The target is an RES domain-containing protein: MILAHYSPAPWTFDPERTYDQAEFGNGKPRGLWLSDDSDHGWKAWCESEDWNLGGLEHVNTFTLAPGANVLHLASLAEIRAFTAEYAGHPAYLEKAPDLARRYIDWPRVAAAHDGILITPYQWGARLDLDTFWYYGWDCASGCVWNLRAVTPVPDPRERSEYIAASAADAALADWRPSDVPVER

The starting binder is: MKTKKEIIEEIAFAVMKFIFDLLEEFVEIKGEIEEGDEDSEEIREELEDVLRKVHRRVMRALDALQGEDDSQ

Folding the sequences together gives this model.
């Protein structure tokens, strides 16, 4: 699976970088935001919404590293199971317990996993009060907060233009891109 | 005196509560609309679009205040 991060300026990959999860935050995990080429990915979403097109100027592409512990949620049932396990934002539990259960305990998720990837996009979870935390996810995307969980790879489009028949092209040819990456 | 982080977290809490309260009201209105009126379905879709746009713009502003390079 090849994952893309888009940025308005060049972005430098640091494999030792980690991201702490905020106890309060905006309800989404902190980290490197990535998308596959799914139907409702970041690039397709930006183009269809006419949003942040300058943010698509640079791309960095990755695969999951060997032994990476990234959750992949690919169905409504998996989002609901994840929600049942991890709902309950700890910073809100005392002052707003009803609100707290609508958001994810991202610090607890990050203690158990290196990241999360939600693709294909789960339309059924977006406007459901039990999975309301997913409303902030505009597209099929994921977030990795321990960058040792990903390995940079060449952009498949640029690589295939210059390399006709190498073992690396064969490895990339096995990747099945979905639509354009990343949320936010 | 509050730190920048504390201010952002208070704003994020207020926004997340506002959006959740608004969505809860929208779900109640949707239940009233589901009686099969085609014009009411268009109104629901427009309201949903407004909710999405408000949420997106506010969350983008909060991300910019945090200064995260990777969040765009």
């Amino acid at each position: 699976m090849i994952l893309a991060h888009y940025s308005p300026a060049p972005w430098t990959f640091d494999p030792e970088r980690t991201y702490d999860q905020a106890e309060f935050g905006n309800g989404k995990p902190r980290g490197l935001w990535l998308s596959d080429d799914s139907d409702h990915g970041w690039k397709a979403w930006c183009e269809s919404e006419d949003w942040n097109l300058g943010g698509l100027e640079h791309v960095n592409t990755f695969t999951l590293a060997p032994g990476a512990n990234v959750l992949h949620l690919a169905s409504l049932a998996e989002i609901r199971a994840f929600t049942a396990e991890y709902a309950g934002h700890p910073a809100y539990l005392e002052k707003a317990p009803d609100l707290a259960r609508r958001y994810i305990d991202w610090p607890r998720v990050a203690a158990a996993h290196d990241g999360i990837l939600i693709t294909p996009y789960q339309w059924g979870a977006r406007l459901d009060l039990d999975t309301f935390w997913y409303y902030g996810w505009d597209c099929a995307s994921g977030c990795v907060w321990n960058l040792r969980a990903v390995t940079p790879v060449p952009d498949p489009r640029e690589r295939s233009e210059y390399i006709a028949a190498s073992a690396a092209d064969a490895a990339l040819a096995d990747w099945r891109p979905s639509d354009v990456p990343v949320e936010r | 005196m509050k730190t920048k982080k504390e201010i952002i977290e208070e704003i994020a809490f207020a926004v997340m509560k506002f959006i959740f309260d608004l969505l809860e009201e929208f779900v109640e209105i949707k239940g009233e609309i589901e009686e099969g009126d085609e014009d009411s379905e268009e109104i629901r879709e427009e309201l949903e679009d407004v909710l999405r746009k408000v949420h997106r713009r506010v969350m983008r502003a909060l991300d910019a205040l945090q200064g995260e390079d990777d969040s765009q």

Every structure and binding outcome here comes from a computational prediction, and none has been measured.

## Positions 70 and 72

Could you say whether D70F with Q72P, in the binder's tail, is a favourable change? Yes, it is predicted to be favourable.

D70 pairs with target R17 and Y19, and Q72 rests on target H5. After the edits the pose shifts: P72 lies against target W33, W42 and C139 and makes a backbone hydrogen bond to K28, while F70 only grazes the tryptophans. Proline's ring plausibly suits this aromatic patch, though neither edit is tested alone. This design becomes the template, the running best on which further edits are made.

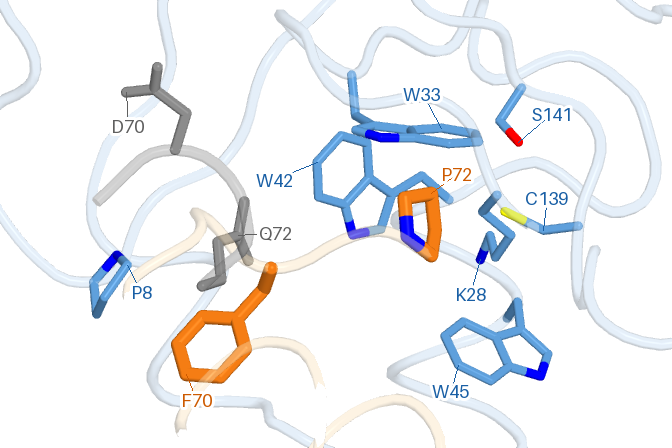
Q72P and D70F near target K28, W33, W42 and C139, with the old binder laid onto the new pose, old side chains gray, new ones orange and target residues blue. These views use one predicted model apiece and draw its polar contacts as dashes; the text goes by what most predictions agree on, which may be fewer bonds.

## Position 56

Suppose we swap in R56K on helix 2. Would that be an upgrade? No, the prediction is more of a wash.

Both side chains lie on target W45 and W51, but only arginine forms a salt bridge with target E49. That bridge seems dispensable when a long, positive side chain still covers the tryptophans. The template keeps R56.

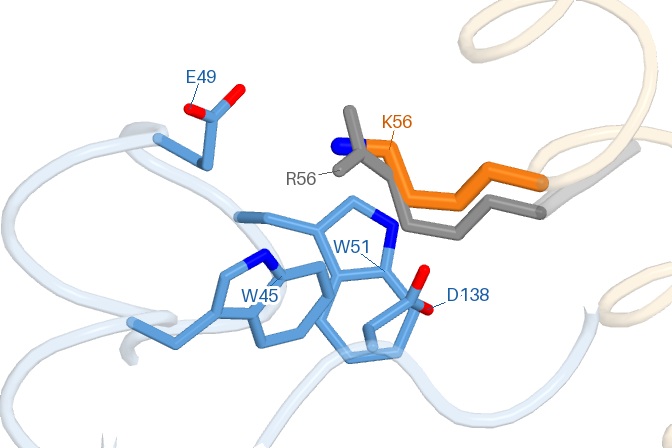
R56K beside target W45, E49 and W51.

## Position 72

Would the binder lose grip with P72L in its tail? Yes, its predicted grip loosens.

P72 sits against target W33, W42 and C139, whereas the leucine design cannot be placed with confidence. Since leucine is also hydrophobic, proline's compact shape or backbone constraint probably matters. P72 stays.

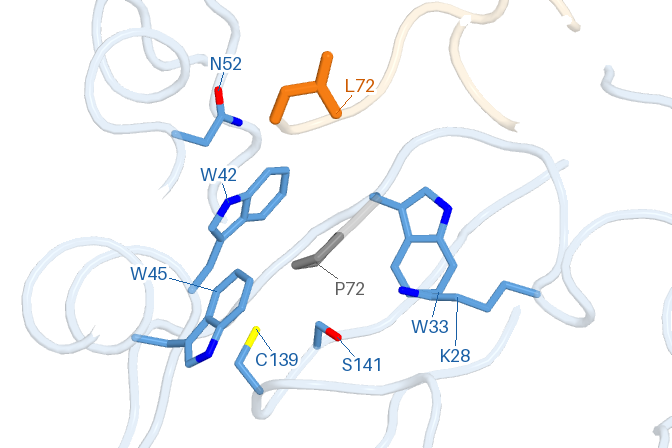
P72L laid onto the earlier design's pose, near target W33, W42 and C139.

## Positions 9, 13, 66 and 68

Weaker or stronger: the binder with E9V, F13H, Q66I and E68W? Much weaker, by prediction.

In the template, E9 touches target F24, F13 nestles among target F24, Y92, K95, A96 and L99, Q66 skims target G25, and E68 pairs with target R30. The edited binder has no reliable pose. A more polar residue at 13 and a missing charge at 68 are plausible but unproven causes. We keep the template.

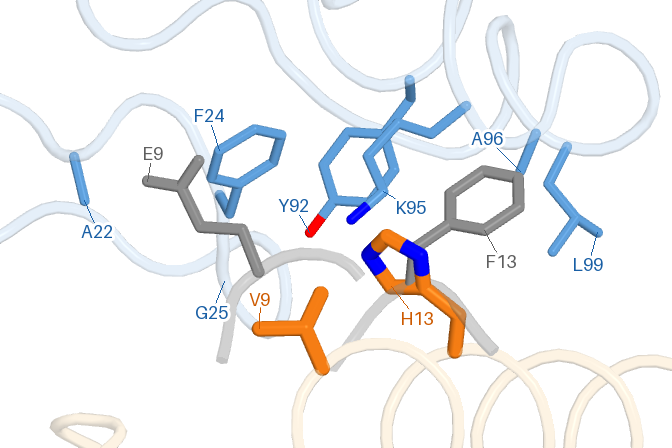
F13H and E9V near target F24, Y92, K95 and L99.

## Position 69

What does D69S, in the tail, do to target engagement? Probably nothing, the prediction says.

D69 only brushes target W11, and serine finds no lasting partner, so there is apparently little to lose. The template is unchanged.

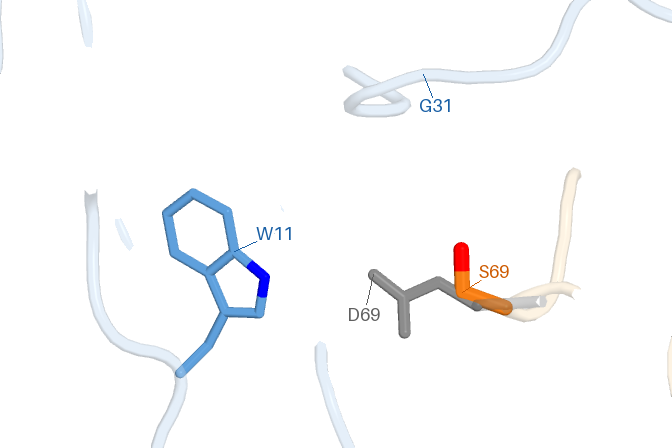
D69S near target W11 and G31.

## Positions 23, 51, 55 and 71

Is the combination of L23I, L51F, H55T and S71L favourable? It is predicted to be neutral.

I23 adds target L129 to leucine's partners, F132 and Y135. F51 settles on target Y135, and T55 hydrogen-bonds to that ring's residue where histidine simply packed. L71 trades serine's hydrogen bond to target K28 and contact with W33 for W42 and W51. Gains and losses may cancel, and none of these edits is kept.

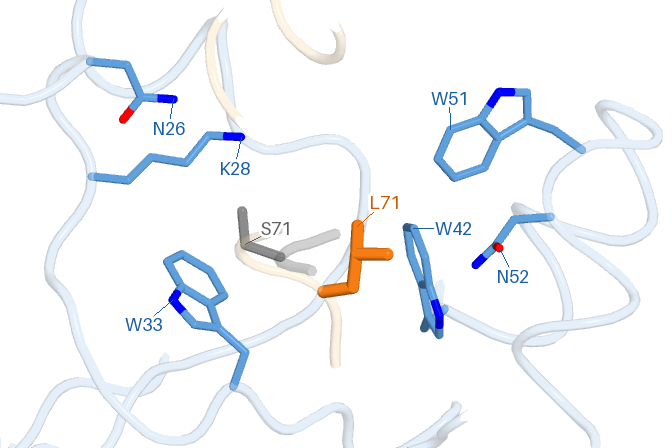
S71L among target K28, W33, W42 and W51.

## Positions 13, 20, 44 and 45

Suppose we introduce F13L, F20Y, R44K and E45A. An upgrade? Yes, a predicted upgrade.

On helix 1, Y20 keeps phenylalanine's contacts with target L99 and F132, reaches L129 and hydrogen-bonds to R102. Tyrosine suits a greasy patch with a polar rim. L13 holds target F24, Y92 and K95 but releases A96 and L99, and binder positions 44 and 45 stay clear of the target. The new hydrogen bond is a tempting explanation, though it is not isolated. All four edits enter the template.

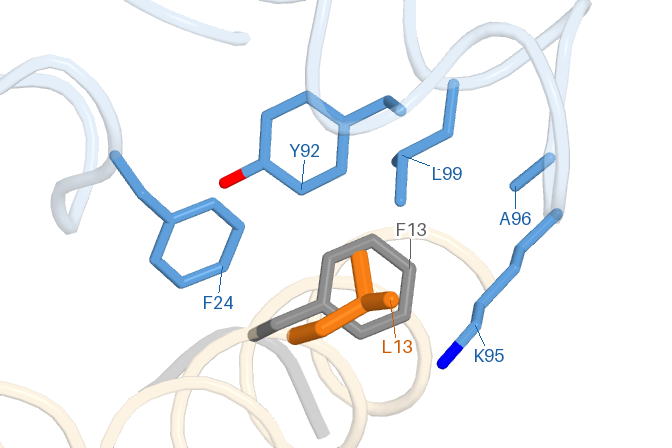
F13L among target F24, Y92, K95, A96 and L99.

## Positions 27, 51, 56 and 59

Would V27E, L51K, R56Q and M59P cost the binder its grip? Yes, the modelled grip loosens greatly.

E27 loses valine's light touch on target L127 and L129, and K51 moves from target Y135 to L127. Q56 gives up target W51 and the salt bridge to E49, while P59 shifts from target N26 to Y135 and G136. Proline may also distort helix 2, and the new charges may fit poorly beside leucines. The template stands.

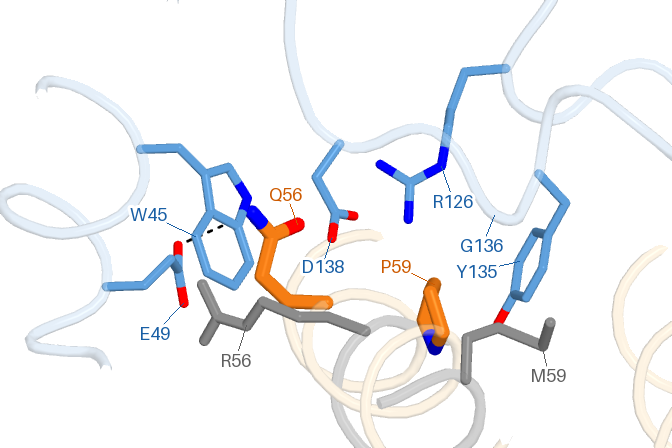
R56Q and M59P near target W45, E49, Y135 and G136, with the old binder laid onto the new pose.

## Position 69 again

Weaker or stronger: the binder with D69E? Stronger, in the prediction.

Here D69 just grazes target W33, whereas E69 hydrogen-bonds to target H5 and W11. One extra methylene seems to reach partners that aspartate and serine miss. E69 joins the template.

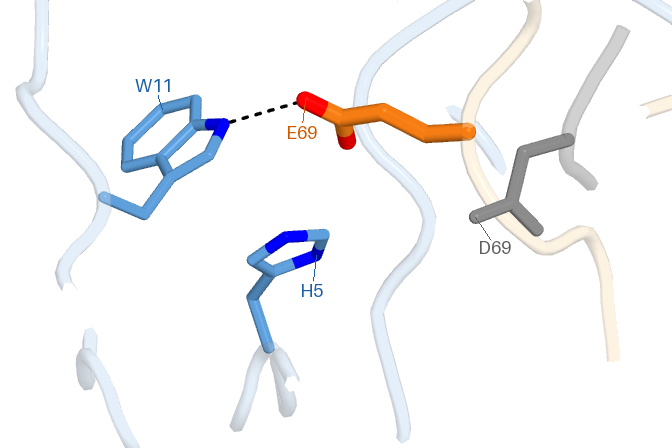
D69E beside target H5 and W11.

## Positions 52 and 71

What follows for engagement from R52K with S71G? The prediction points to weaker engagement.

On helix 2, K52 remains near the like-charged target R126 and loses the backbone hydrogen bond to Y135. G71 keeps its backbone bond to target K28 but lacks serine's contacts with N26 and W33, and glycine may loosen the tail. Either edit could be responsible, and both are dropped.

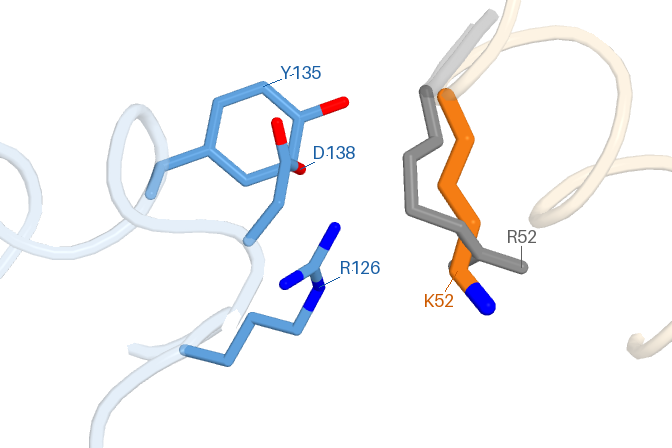
R52K near target R126, Y135 and D138.

## Positions 20, 55, 62 and 66

Could you say whether Y20H, H55S, L62F and Q66P together are favourable? No, they are predicted to be unfavourable.

H20 preserves tyrosine's partners, including the hydrogen bond to target R102. S55 still meets target Y135, and F62 still meets N26. P66 loses glutamine's contact with target G25 and may disturb the end of helix 2, but the contacts explain little. We stay with the template.

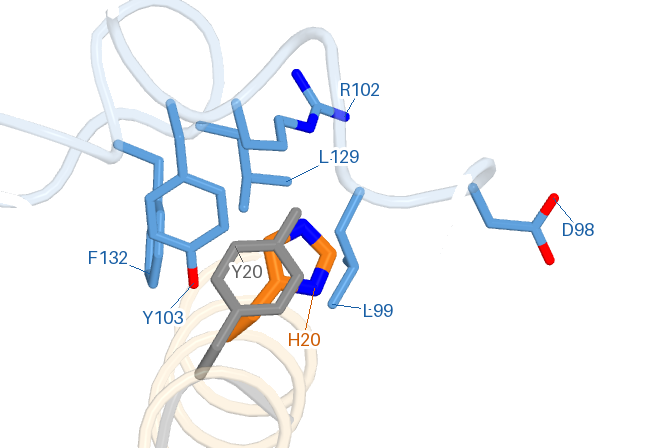
Y20H among target L99, R102 and F132.

## Position 24

Suppose we reverse a charge on helix 1 with E24K. Is that an upgrade? Yes, it is computed to be one.

E24 hardly engages target R102, L129 or F132. K24 forms a salt bridge with target D98 and rests on L129, so lysine appears to offer both a matching charge and a useful hydrocarbon stem. The template takes K24.

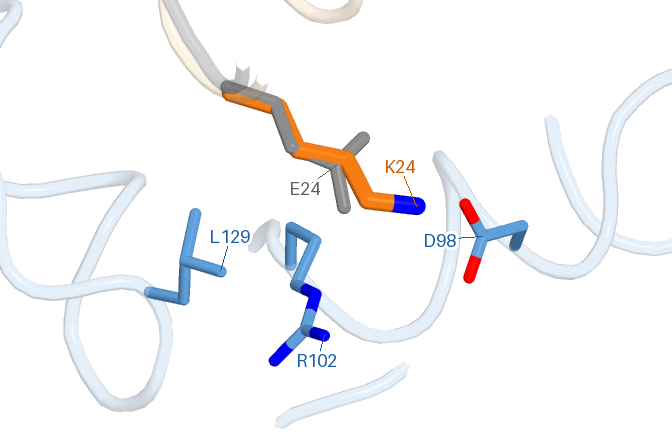
E24K near target D98, R102 and L129.

## Positions 23 and 52

If we make L23N and R52K, does the binder lose grip? Yes, its grip is expected to loosen.

N23 retains target F132 and Y135 but loses leucine's contact with L127. K52, like arginine here, pairs with target E49 and lies against R126. Binder Y20 and K24 also lose their bonds to target D98. Thinner packing may contribute, but we cannot divide the blame. Neither edit is adopted.

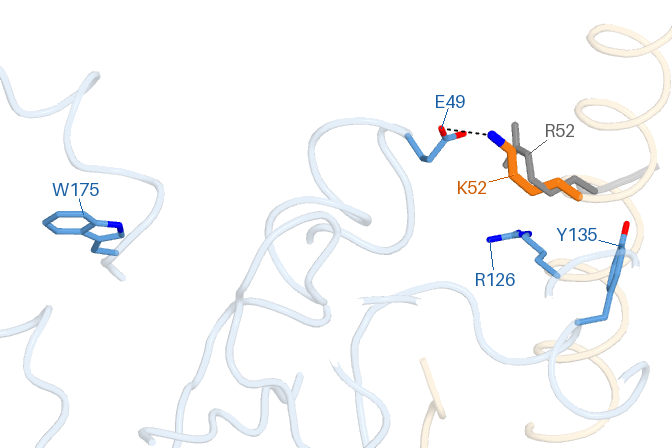
R52K among target E49, R126 and Y135.

## Positions 13, 57, 62 and 69

Weaker or stronger: the binder with L13F, R57Q, L62A and E69I? Far weaker, as modelled.

F13 actually touches more than leucine, adding target F24, A96 and L99. However, Q57 leaves target W51, A62 leaves N26, and I69 exchanges faint contacts with H5 and W11 for faint ones with G31 and W33. The losses along helix 2 may outweigh the gain at 13. The template holds.

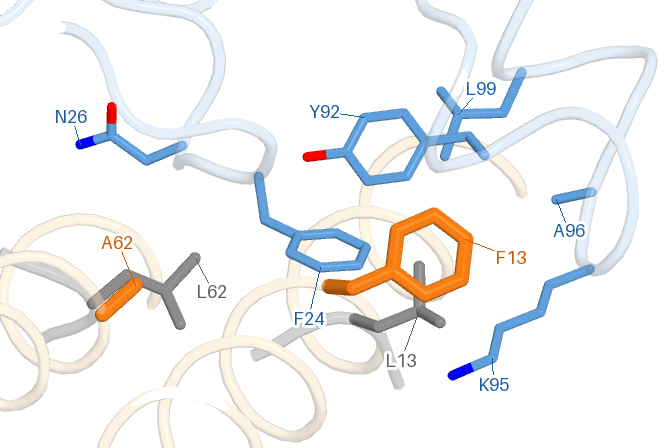
L13F and L62A near target F24, N26, Y92 and L99.

## Positions 23 and 71

Predict the consequence of L23N with S71G. Engagement is probably weaker.

N23 again lets go of target L127, as do binder F26 and V27. G71 keeps the backbone bond to target K28 but loses serine's packing on K28 and W33. Both sites lose packing, so neither edit can be singled out, and the template is retained.

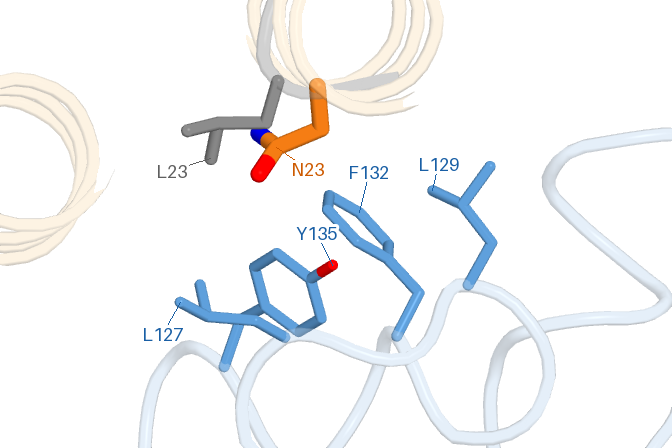
L23N among target L127, L129, F132 and Y135.

## Positions 16 and 23

Is M16Q with L23N a favourable change on helix 1? Yes, the prediction is favourable.

M16 leans on target N26 and Y103. Q16 keeps Y103, adds Y92, and hydrogen-bonds to both Y92 and the backbone of target G25. N23 touches only target F132, and the binder's bonds to D98 disappear. Because L23N appears in two designs predicted to be weaker, glutamine's fit to this polar site is the likelier cause, though it is not tested alone. Both edits go into the template.

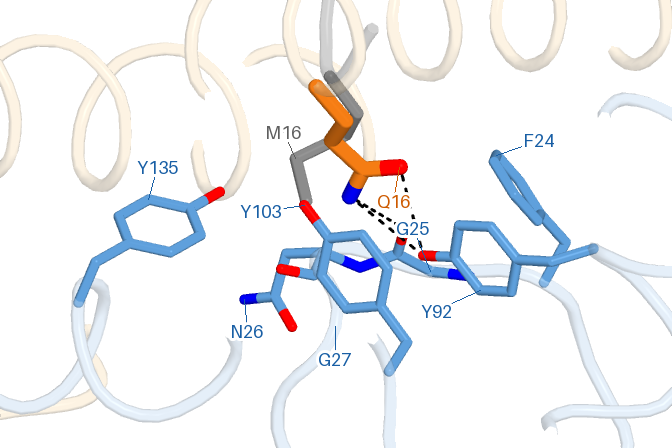
M16Q among target G25, N26, Y92 and Y103.

## Positions 13, 16, 48 and 62

Suppose we swap in L13F, Q16R, E48G and L62H. An upgrade? No, a large predicted downgrade.

No trustworthy pose emerges. In the template, L13 sits by target F24 and Y92, Q16 bonds to G25 and Y92, E48 touches L127, and L62 covers N26. Arginine may crowd the site at 16 and glycine may destabilize helix 2, but these are guesses. The edits are discarded.

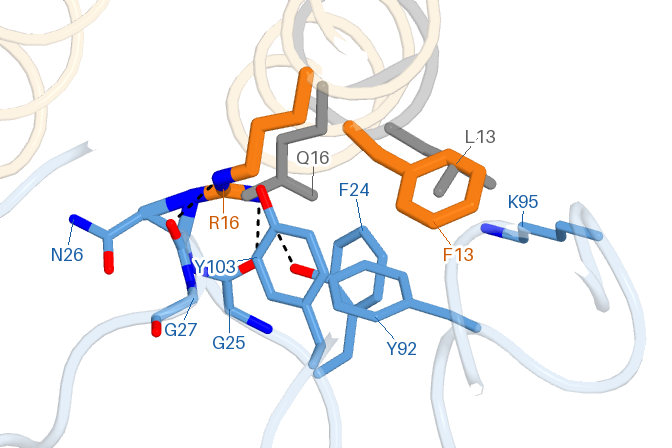
Q16R and L13F near target F24, G25, Y92 and Y103.

## What this target wants

The best design carries F13L, M16Q, F20Y, L23N, E24K, R44K, E45A, D69E, D70F and Q72P. It has a confidently modelled interface and is predicted to bind far better than the starting binder.

Its sequence is: MKTKKEIIEEIALAVQKFIYDLNKEFVEIKGEIEEGDEDSEEIKAELEDVLRKVHRRVMRALDALQGEEFSP

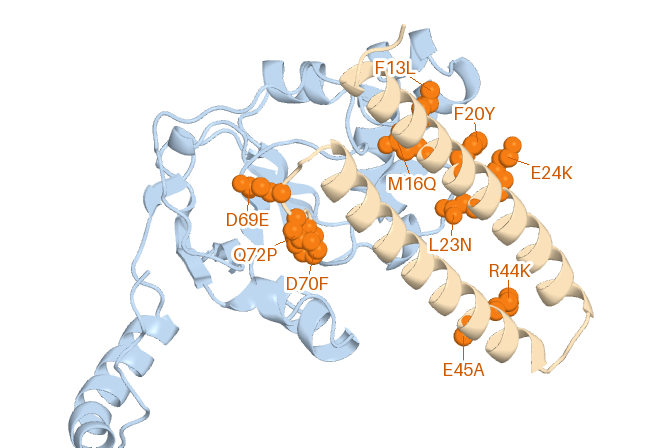
The final complex, with the target pale blue, the binder pale orange and side chains that differ from the start as orange spheres.

On binder helix 1, the predictions favor a hydrophobic residue at 13 against target F24 and Y92, glutamine at 16 to bond with G25 and Y92, and tyrosine at 20 between L99, F132 and R102. They prefer lysine to glutamate at 24, although its bridge to target D98 does not persist.

On helix 2, they favor a long, positive side chain at 56 over target W45 and W51. The best design also keeps R52 against target W123 and R126, H55 and M59 on target Y135, and L62 and D63 on target N26.

In the tail, they favor glutamate at 69 and a run of F70, S71 and P72 that meets target K28, W33 and W42.

The clearest thing to avoid is leucine in place of P72. Proline or glycine within helix 2, glycine at 71 and lysine at 52 also accompany weaker predicted binding, but always alongside other edits, so those warnings are less certain.